Design review of a minibinder against a PadR-family regulator

The target was a transcription regulator PadR N-terminal domain-containing protein from Bacteroidota, and the sequence used may represent one domain of it.

Target sequence: MYKKLNDMENNTTSNEYVRGTLKTIVLNLLAEHDRMYGYEITQEVKDRTGGAIALTFGALYPVLHKLEQEGLLITESVEVDGRLRKYYSLTSPGNEVARAKTNDLERFVEAIKLLLAPRSLATD

Starting binder, 87 residues: SGANSPEARRIRRQLQRIKERAQILMDQANEVMDELEEMQEDMDAGGDTPAARRRFARKQREFRRLIAQMDRLQAREIRLEAELAAL

Here is the predicted structure of the unmutated complex.
Amino acid sequence: MYKKLNDMENNTTSNEYVRGTLKTIVLNLLAEHDRMYGYEITQEVKDRTGGAIALTFGALYPVLHKLEQEGLLITESVEVDGRLRKYYSLTSPGNEVARAKTNDLERFVEAIKLLLAPRSLATD
Amino acid sequence: SGANSPEARRIRRQLQRIKERAQILMDQANEVMDELEEMQEDMDAGGDTPAARRRFARKQREFRRLIAQMDRLQAREIRLEAELAAL
Repeated sequence: MYKKLNDMENNTTSNEYVRGTLKTIVLNLLAEHDRMYGYEITQEVKDRTGGAIALTFGALYPVLHKLEQEGLLITESVEVDGRLRKYYSLTSPGNEVARAKTNDLERFVEAIKLLLAPRSLATD
Repeated sequence: SGANSPEARRIRRQLQRIKERAQILMDQANEVMDELEEMQEDMDAGGDTPAARRRFARKQREFRRLIAQMDRLQAREIRLEAELAAL
């Protein structure tokens, strides 16, 4: 049991960090694109991070649902190959929140980089 | 380059099939979610019966099953991409 849990944690490096930033990641991607469907969101994260971050659909769908409930994104259904595909895009409030949260996260990451930097490198 | 090898082409075909299947499952999952929302609205408007709750629970399980299938496809996709990169 513990070995299997450890293997899952190793395979999903920074799992709790992804959970803590997932809302911001989704908002940022939707701010950069006109619209995206769920599969595209997972692919873009994987591609841009070289596989270092892999969003599961089980983690993504609750975030998309909550963001829609909060009025930060809307959906549009488009017929593709005889099926309805749901696209997500930001509302105007969603774009404002995306910008603010992305800026906050960037500042946090820079602060963490300073904290984790080796002391000998900081003197130069 | 390994990009044109027969093995690399085979893996890329498998990845394309995974993408197509994941898109189909995604469209189905979204339809099931829309049905769940309609069922909830009906129950909130006075249609909340034991039978309606049972139907809702079955539909929730269908949604979770679709999500699990998509996550399994994503895991397989990641493994195949690693194999492709190793060529």

The site on the target centred on the aromatic residues Tyr37, Tyr39, Phe57 and Tyr61, bordered by a strand carrying Arg83, Arg85 and Lys86 and a helix carrying Thr42, Gln43 and Lys46. The binder lay across this surface with two helices.

All structures and outcomes described here were computed, and none was measured experimentally. Each mutant was made from and compared with the reference, meaning the best design at that point.

1. D27V, in binder helix 1, was predicted to weaken binding greatly. Asp27 had packed against the target's Arg83 and Arg85 and formed salt bridges with both. Valine is branched and uncharged, and the mutant could not be placed reliably on the target, suggesting that this charge pairing helped to anchor the helix.

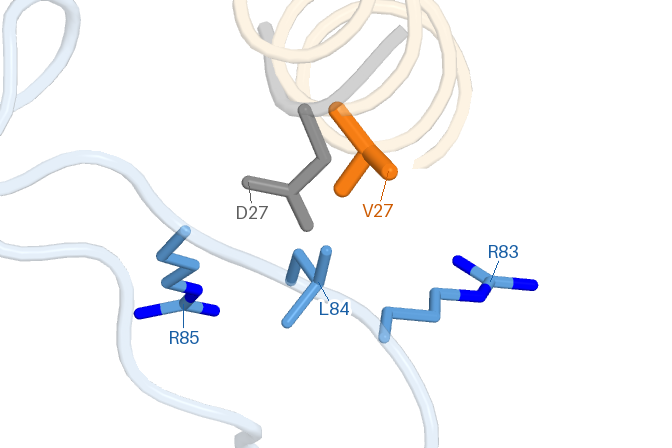
D27V is shown with the old side chain in gray, the new one in orange and target residues Arg83, Leu84 and Arg85 in blue. These views use one predicted model apiece and draw its polar contacts as dashes; the text goes by what most predictions agree on, which may be fewer bonds.

2. The D71N mutant, altered in helix 2, underperformed in silico. Asp71 had rested against target Thr56 and Phe57 and hydrogen-bonded to the backbone of Phe57 and Gly58. Asparagine only grazed target Thr12, Thr56 and Phe57, and new packing by binder Arg64 and Ile67 did not compensate. A carboxylate suits the exposed backbone NH groups at the start of a helix, which may explain why a neutral amide of similar shape fell short.

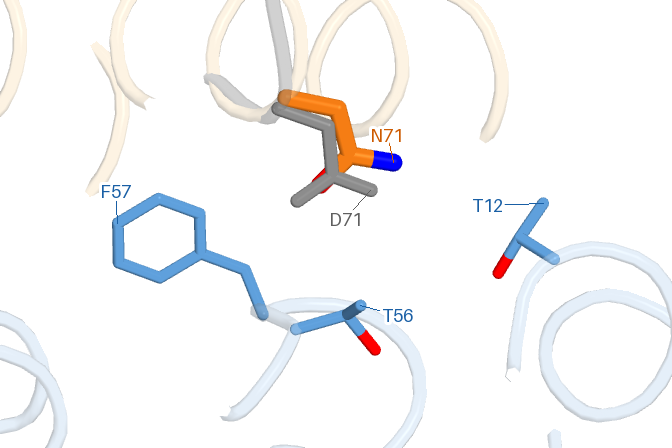
D71N is shown near target Thr12, Thr56 and Phe57, with the old binder laid onto the new pose.

3. D71S, at the same position, was predicted to be highly deleterious. Serine kept no lasting contact with the target, probably being too short to reach the backbone that aspartate had held. Helix 1 gained contacts with target Tyr61 and His65, but these did not make up the loss.

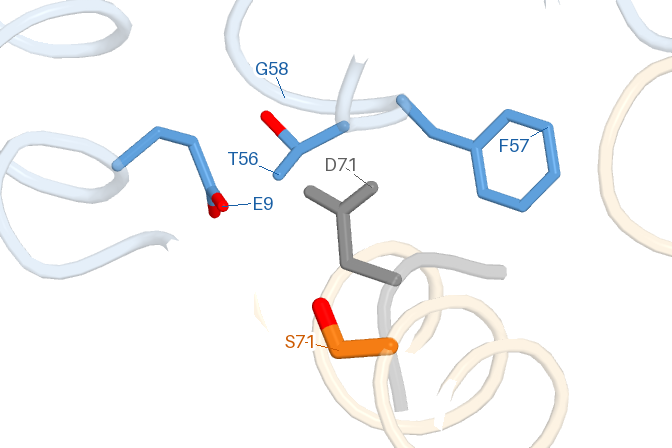
D71S is shown with target Glu9, Thr56, Phe57 and Gly58.

4. M33W, in helix 1, was predicted to be neutral. Met33 had made no persistent contact, whereas tryptophan lay against target Met1, Leu5 and His65 and hydrogen-bonded to the histidine. The contacts did not explain the lack of a gain, and the mutation was not kept.

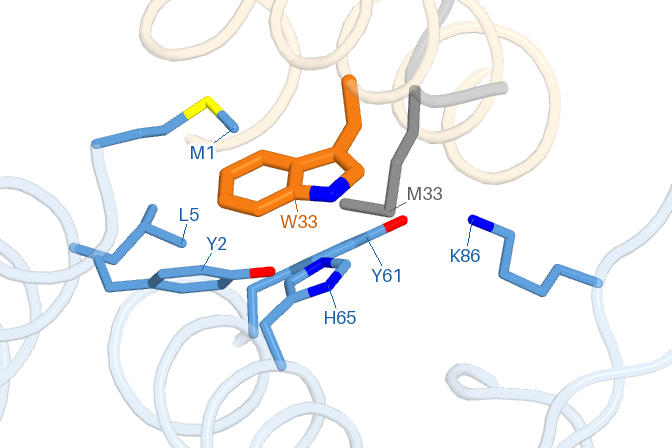
M33W is shown among target Met1, Tyr2, Leu5, Tyr61, His65 and Lys86.

5. With D71M, the binder was predicted to bind far more weakly, and no reliable complex emerged. Methionine is longer than aspartate and largely nonpolar, so it presumably could not replace the hydrogen bonds to the backbone of target Phe57 and Gly58.

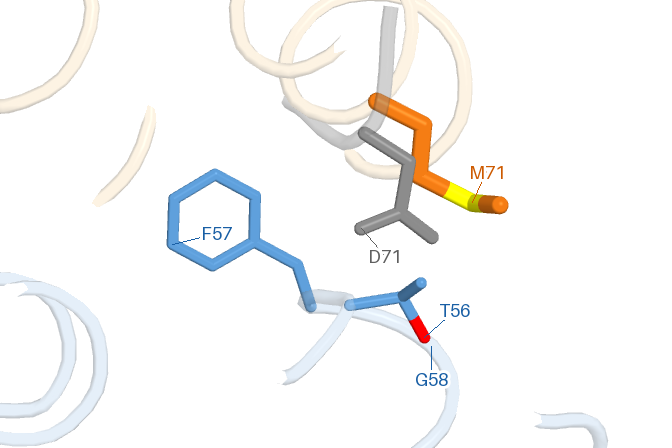
D71M is shown beside target Thr56, Phe57 and Gly58.

6. D34F in helix 1 and I67V in helix 2 were together predicted to be severely damaging. Phe34 gave up the salt bridge from Asp34 to target Lys86 and found no stable partner, while Val67 still touched target Phe57 and Tyr61, as isoleucine had. Binder Asp27 also lost its salt bridge to target Arg83. Reduced charge pairing along the basic strand was a plausible cause, although neither mutation was tested alone.

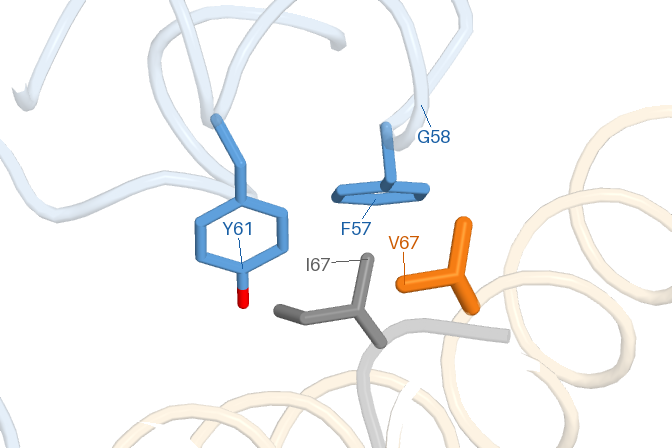
I67V is shown with target Phe57, Gly58 and Tyr61.

7. Q60Y, in helix 2, was predicted to strengthen binding, and this mutant became the reference. Gln60 had no settled contact, but tyrosine packed against target Lys4 and hydrogen-bonded to its backbone. Binder Met33 also came against target Leu5, and binder Leu36 and Phe56 against target Met1. The benefit may have come from this wider engagement of the target's N-terminus.

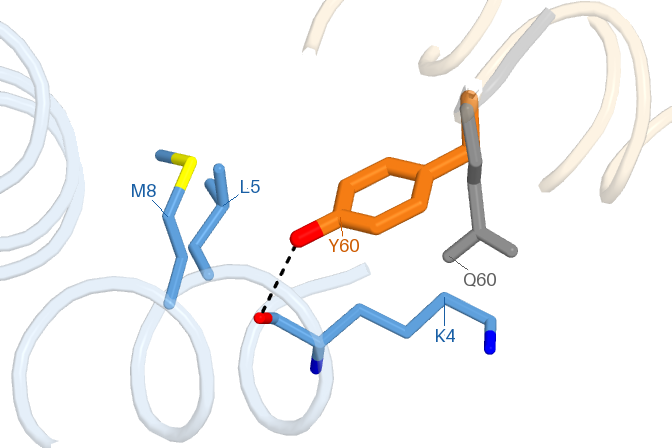
Q60Y is shown near target Lys4, Leu5 and Met8, with the old binder laid onto the new pose.

8. Y60I was predicted to be tolerated, with no clear gain or loss. Isoleucine kept the packing against target Lys4 without the backbone hydrogen bond. Elsewhere, binder Ile67 reached target Met8 and binder Phe56 lost touch with target Lys4. Nonpolar bulk at position 60 therefore seemed to matter more than the hydrogen bond. Tyr60 was retained.

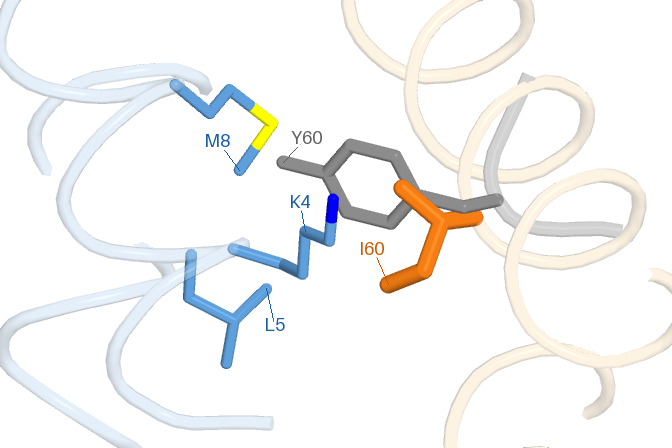
Y60I is shown with target Lys4, Leu5 and Met8.

9. A mutant combining M26N and M33K, both in helix 1, outperformed the reference in silico and replaced it. Met26 had lain among target Tyr37, Gly38, Tyr39, Phe57 and Tyr61. Asparagine still touched Tyr37 and Tyr39 and added hydrogen bonds to the Tyr39 backbone and to Tyr61. Lys33 traded methionine's packing against target Met1, Leu5 and Tyr61 for packing and a hydrogen bond with His65, although it sat near the like charge of target Lys86. The new polar contacts may have outweighed the losses, which included the hydrogen bond from binder Asn30 to target Tyr61, but the two mutations' contributions could not be separated.

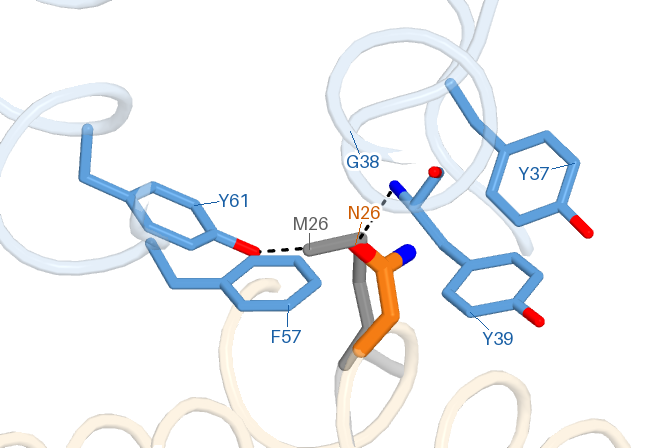
M26N is shown among target Tyr37, Gly38, Tyr39, Phe57 and Tyr61.

10. K19M with D27V, both in helix 1, was predicted to be strongly deleterious. Lys19 had leaned on target Tyr39, and Asp27 had paired with target Arg83 and Arg85; the mutant had no dependable binding pose. D27V alone had done similar harm in the starting design and was probably sufficient here, leaving the effect of K19M unknown.

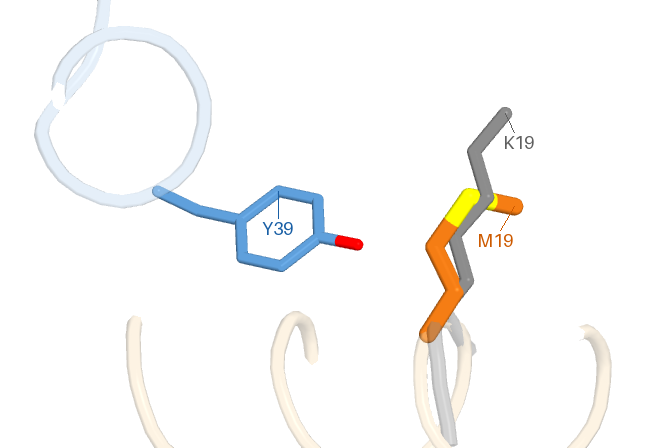
K19M is shown beside target Tyr39, with the mutant laid onto the earlier design's pose.

11. Q74L, in helix 2, was predicted to be advantageous and was carried into the reference. Gln74 had hydrogen-bonded to the backbone of target Leu55, whereas leucine nestled against target Tyr39 and Thr42. A compact hydrophobic side chain probably suited the tyrosine ring and threonine methyl group. Nearby adjustments may also have helped: binder Asn26 exchanged its hydrogen bond to target Tyr61 for one to the Gly38 backbone and met Phe57, while binder Asp27 reached target Leu84.

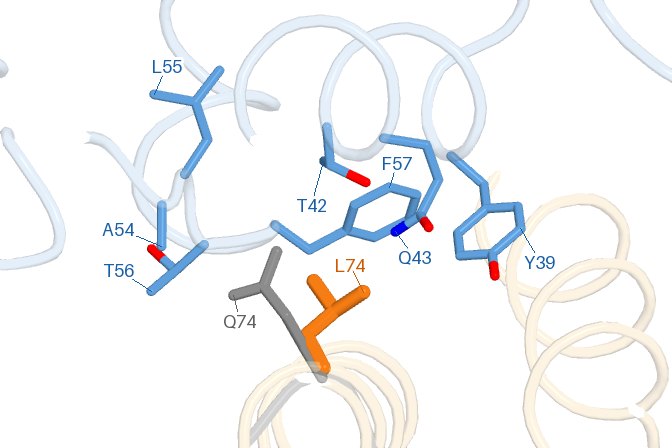
Q74L is shown with target Tyr39, Thr42, Gln43 and Ala54 through Phe57.

12. N30W, in helix 1, left predicted binding about the same and was not adopted. Asn30 had touched target Tyr61 and Lys86 and, in this reference, hydrogen-bonded to Tyr61. Tryptophan extended the packing to target Phe57, Leu64 and Tyr88 and hydrogen-bonded to Tyr88 instead. Binder Asn26 meanwhile lost its bond to the target's Gly38 backbone, which may have offset the added surface.

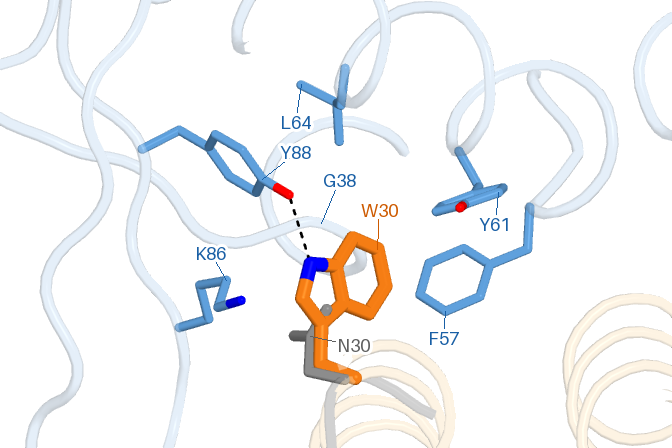
N30W is shown among target Gly38, Phe57, Tyr61, Leu64, Lys86 and Tyr88.

13. The helix 1 mutation I24F was predicted to be neutral. Like isoleucine, phenylalanine rested only on target Arg83, while binder Asp27 lost contact with target Leu84. The larger ring apparently found nothing more to cover, and Ile24 stayed.

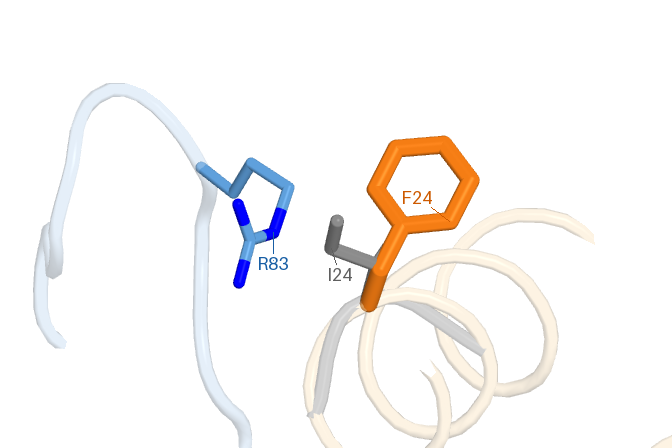
I24F is shown beside target Arg83.

14. The L74W mutant, altered in helix 2, was predicted to bind more weakly. Tryptophan kept leucine's contact with target Thr42, added Gln43, Lys46 and Phe57, and hydrogen-bonded to the Leu55 backbone, but it lost Tyr39. Binder Asn26 shifted its contacts from target Tyr37, Gly38 and Phe57 toward Tyr61, and binder Glu37 approached the like charge of target Glu68. The bulky indole seemed to disturb the fit of the neighbouring helix.

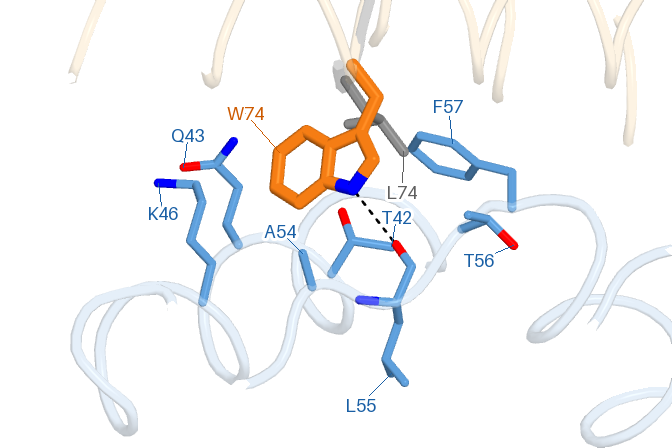
L74W is shown with target Thr42, Gln43, Lys46 and Ala54 through Phe57.

15. I24E, in helix 1, matched the reference in silico and was not kept. Glutamate lay against target Arg83 as isoleucine had, without forming a salt bridge. Branched, aromatic and acidic side chains all fared alike here, suggesting a permissive position at the edge of the interface.

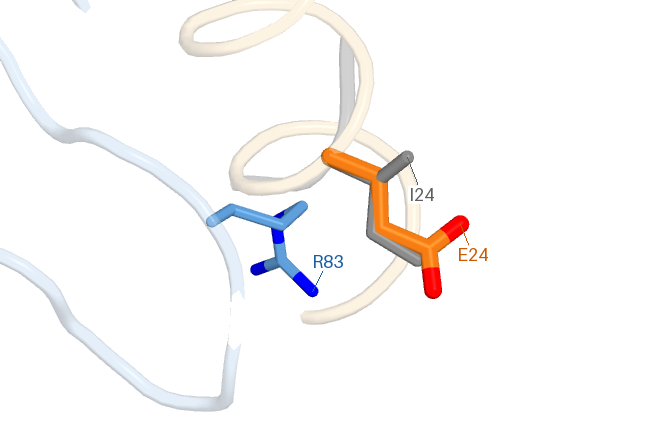
I24E is shown beside target Arg83.

16. Y60W, in helix 2, was predicted to be tolerated without benefit. Tyr60 touched target Met1 in this reference, whereas tryptophan lay against target Lys4 and Leu5, and binder Lys33, Glu37 and Gln40 picked up contacts with Met1. The target's N-terminus appeared to accommodate several comparable arrangements, and Tyr60 remained.

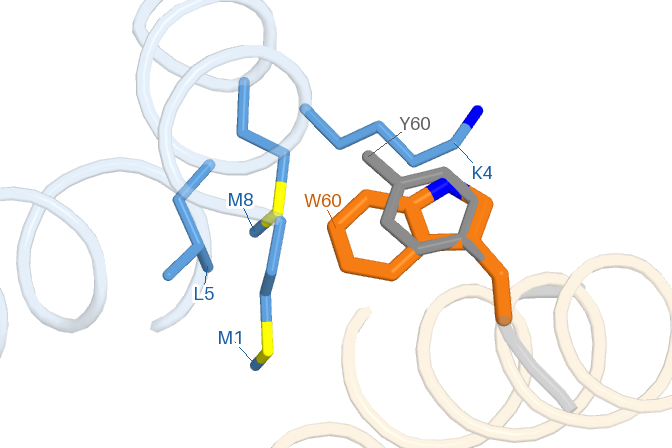
Y60W is shown with target Met1, Lys4, Leu5 and Met8.

17. Together, I24D in helix 1 and D71M in helix 2 were predicted to weaken binding drastically. Ile24 had touched target Arg83, and Asp71 had held the backbone of target Phe57 and Gly58, but the mutant could not be positioned with confidence. D71M was the likelier cause, since it had been severely damaging alone and position 24 had accepted other substitutions.

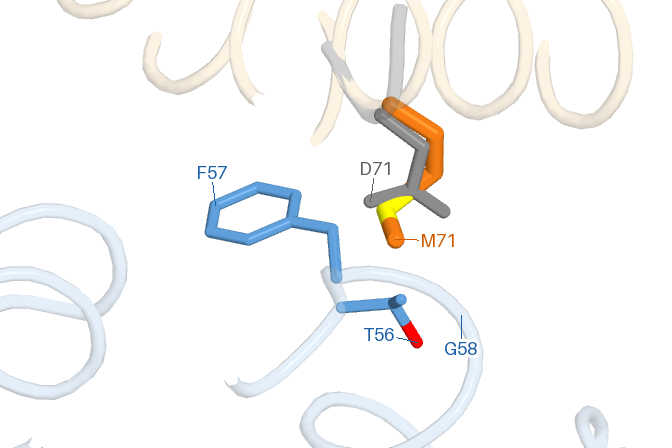
D71M is shown near target Thr56, Phe57 and Gly58, with the mutant laid onto the earlier design's pose.

The best design was mutant 11, which carried M26N, M33K, Q60Y and Q74L. It far outperformed the starting binder in silico, and its interface was predicted with confidence.

Final sequence: SGANSPEARRIRRQLQRIKERAQILNDQANEVKDELEEMQEDMDAGGDTPAARRRFARKYREFRRLIAQMDRLLAREIRLEAELAAL

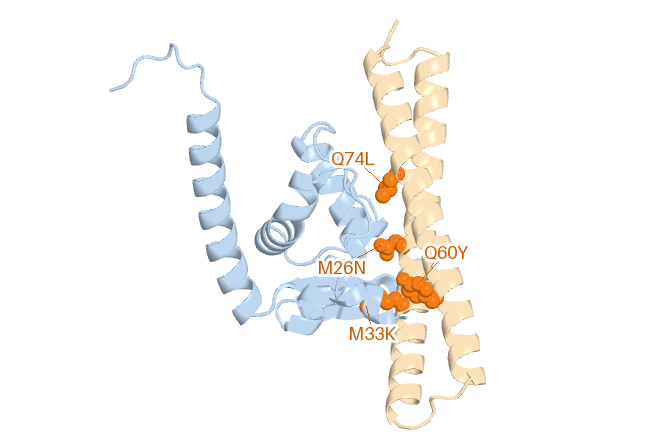
The final complex is shown with the target in pale blue, the binder in pale orange and the side chains that differ from the start as orange spheres.

Against this target, the predictions favored a binder with two acidic anchors: Asp27 paired with target Arg83 and Arg85, and Asp71 bonded to the backbone of target Phe57 and Gly58. Binder Asp34, opposite target Lys86, also seemed worth keeping, though it was changed only in a double mutant. Binder Phe63, Ile67 and Met70 covered the target's aromatic centre, but their individual importance was not tested.

Around these, the predictions favored a medium-sized hydrophobic residue, leucine, at binder position 74 against target Tyr39 and Thr42, and an aromatic or bulky aliphatic residue at position 60 facing the target's N-terminus. Binder Asn26 and Lys33 were favored as a pair, offering hydrogen bonds to the target's Gly38 and Tyr39 backbone and to His65, respectively. Binder position 24 was permissive, and position 30 accepted tryptophan without gain. The predictions argued against removing either anchoring carboxylate, even for asparagine at position 71, and against overfilling position 74. Extra contact alone was a poor guide, as no tryptophan substitution improved predicted binding.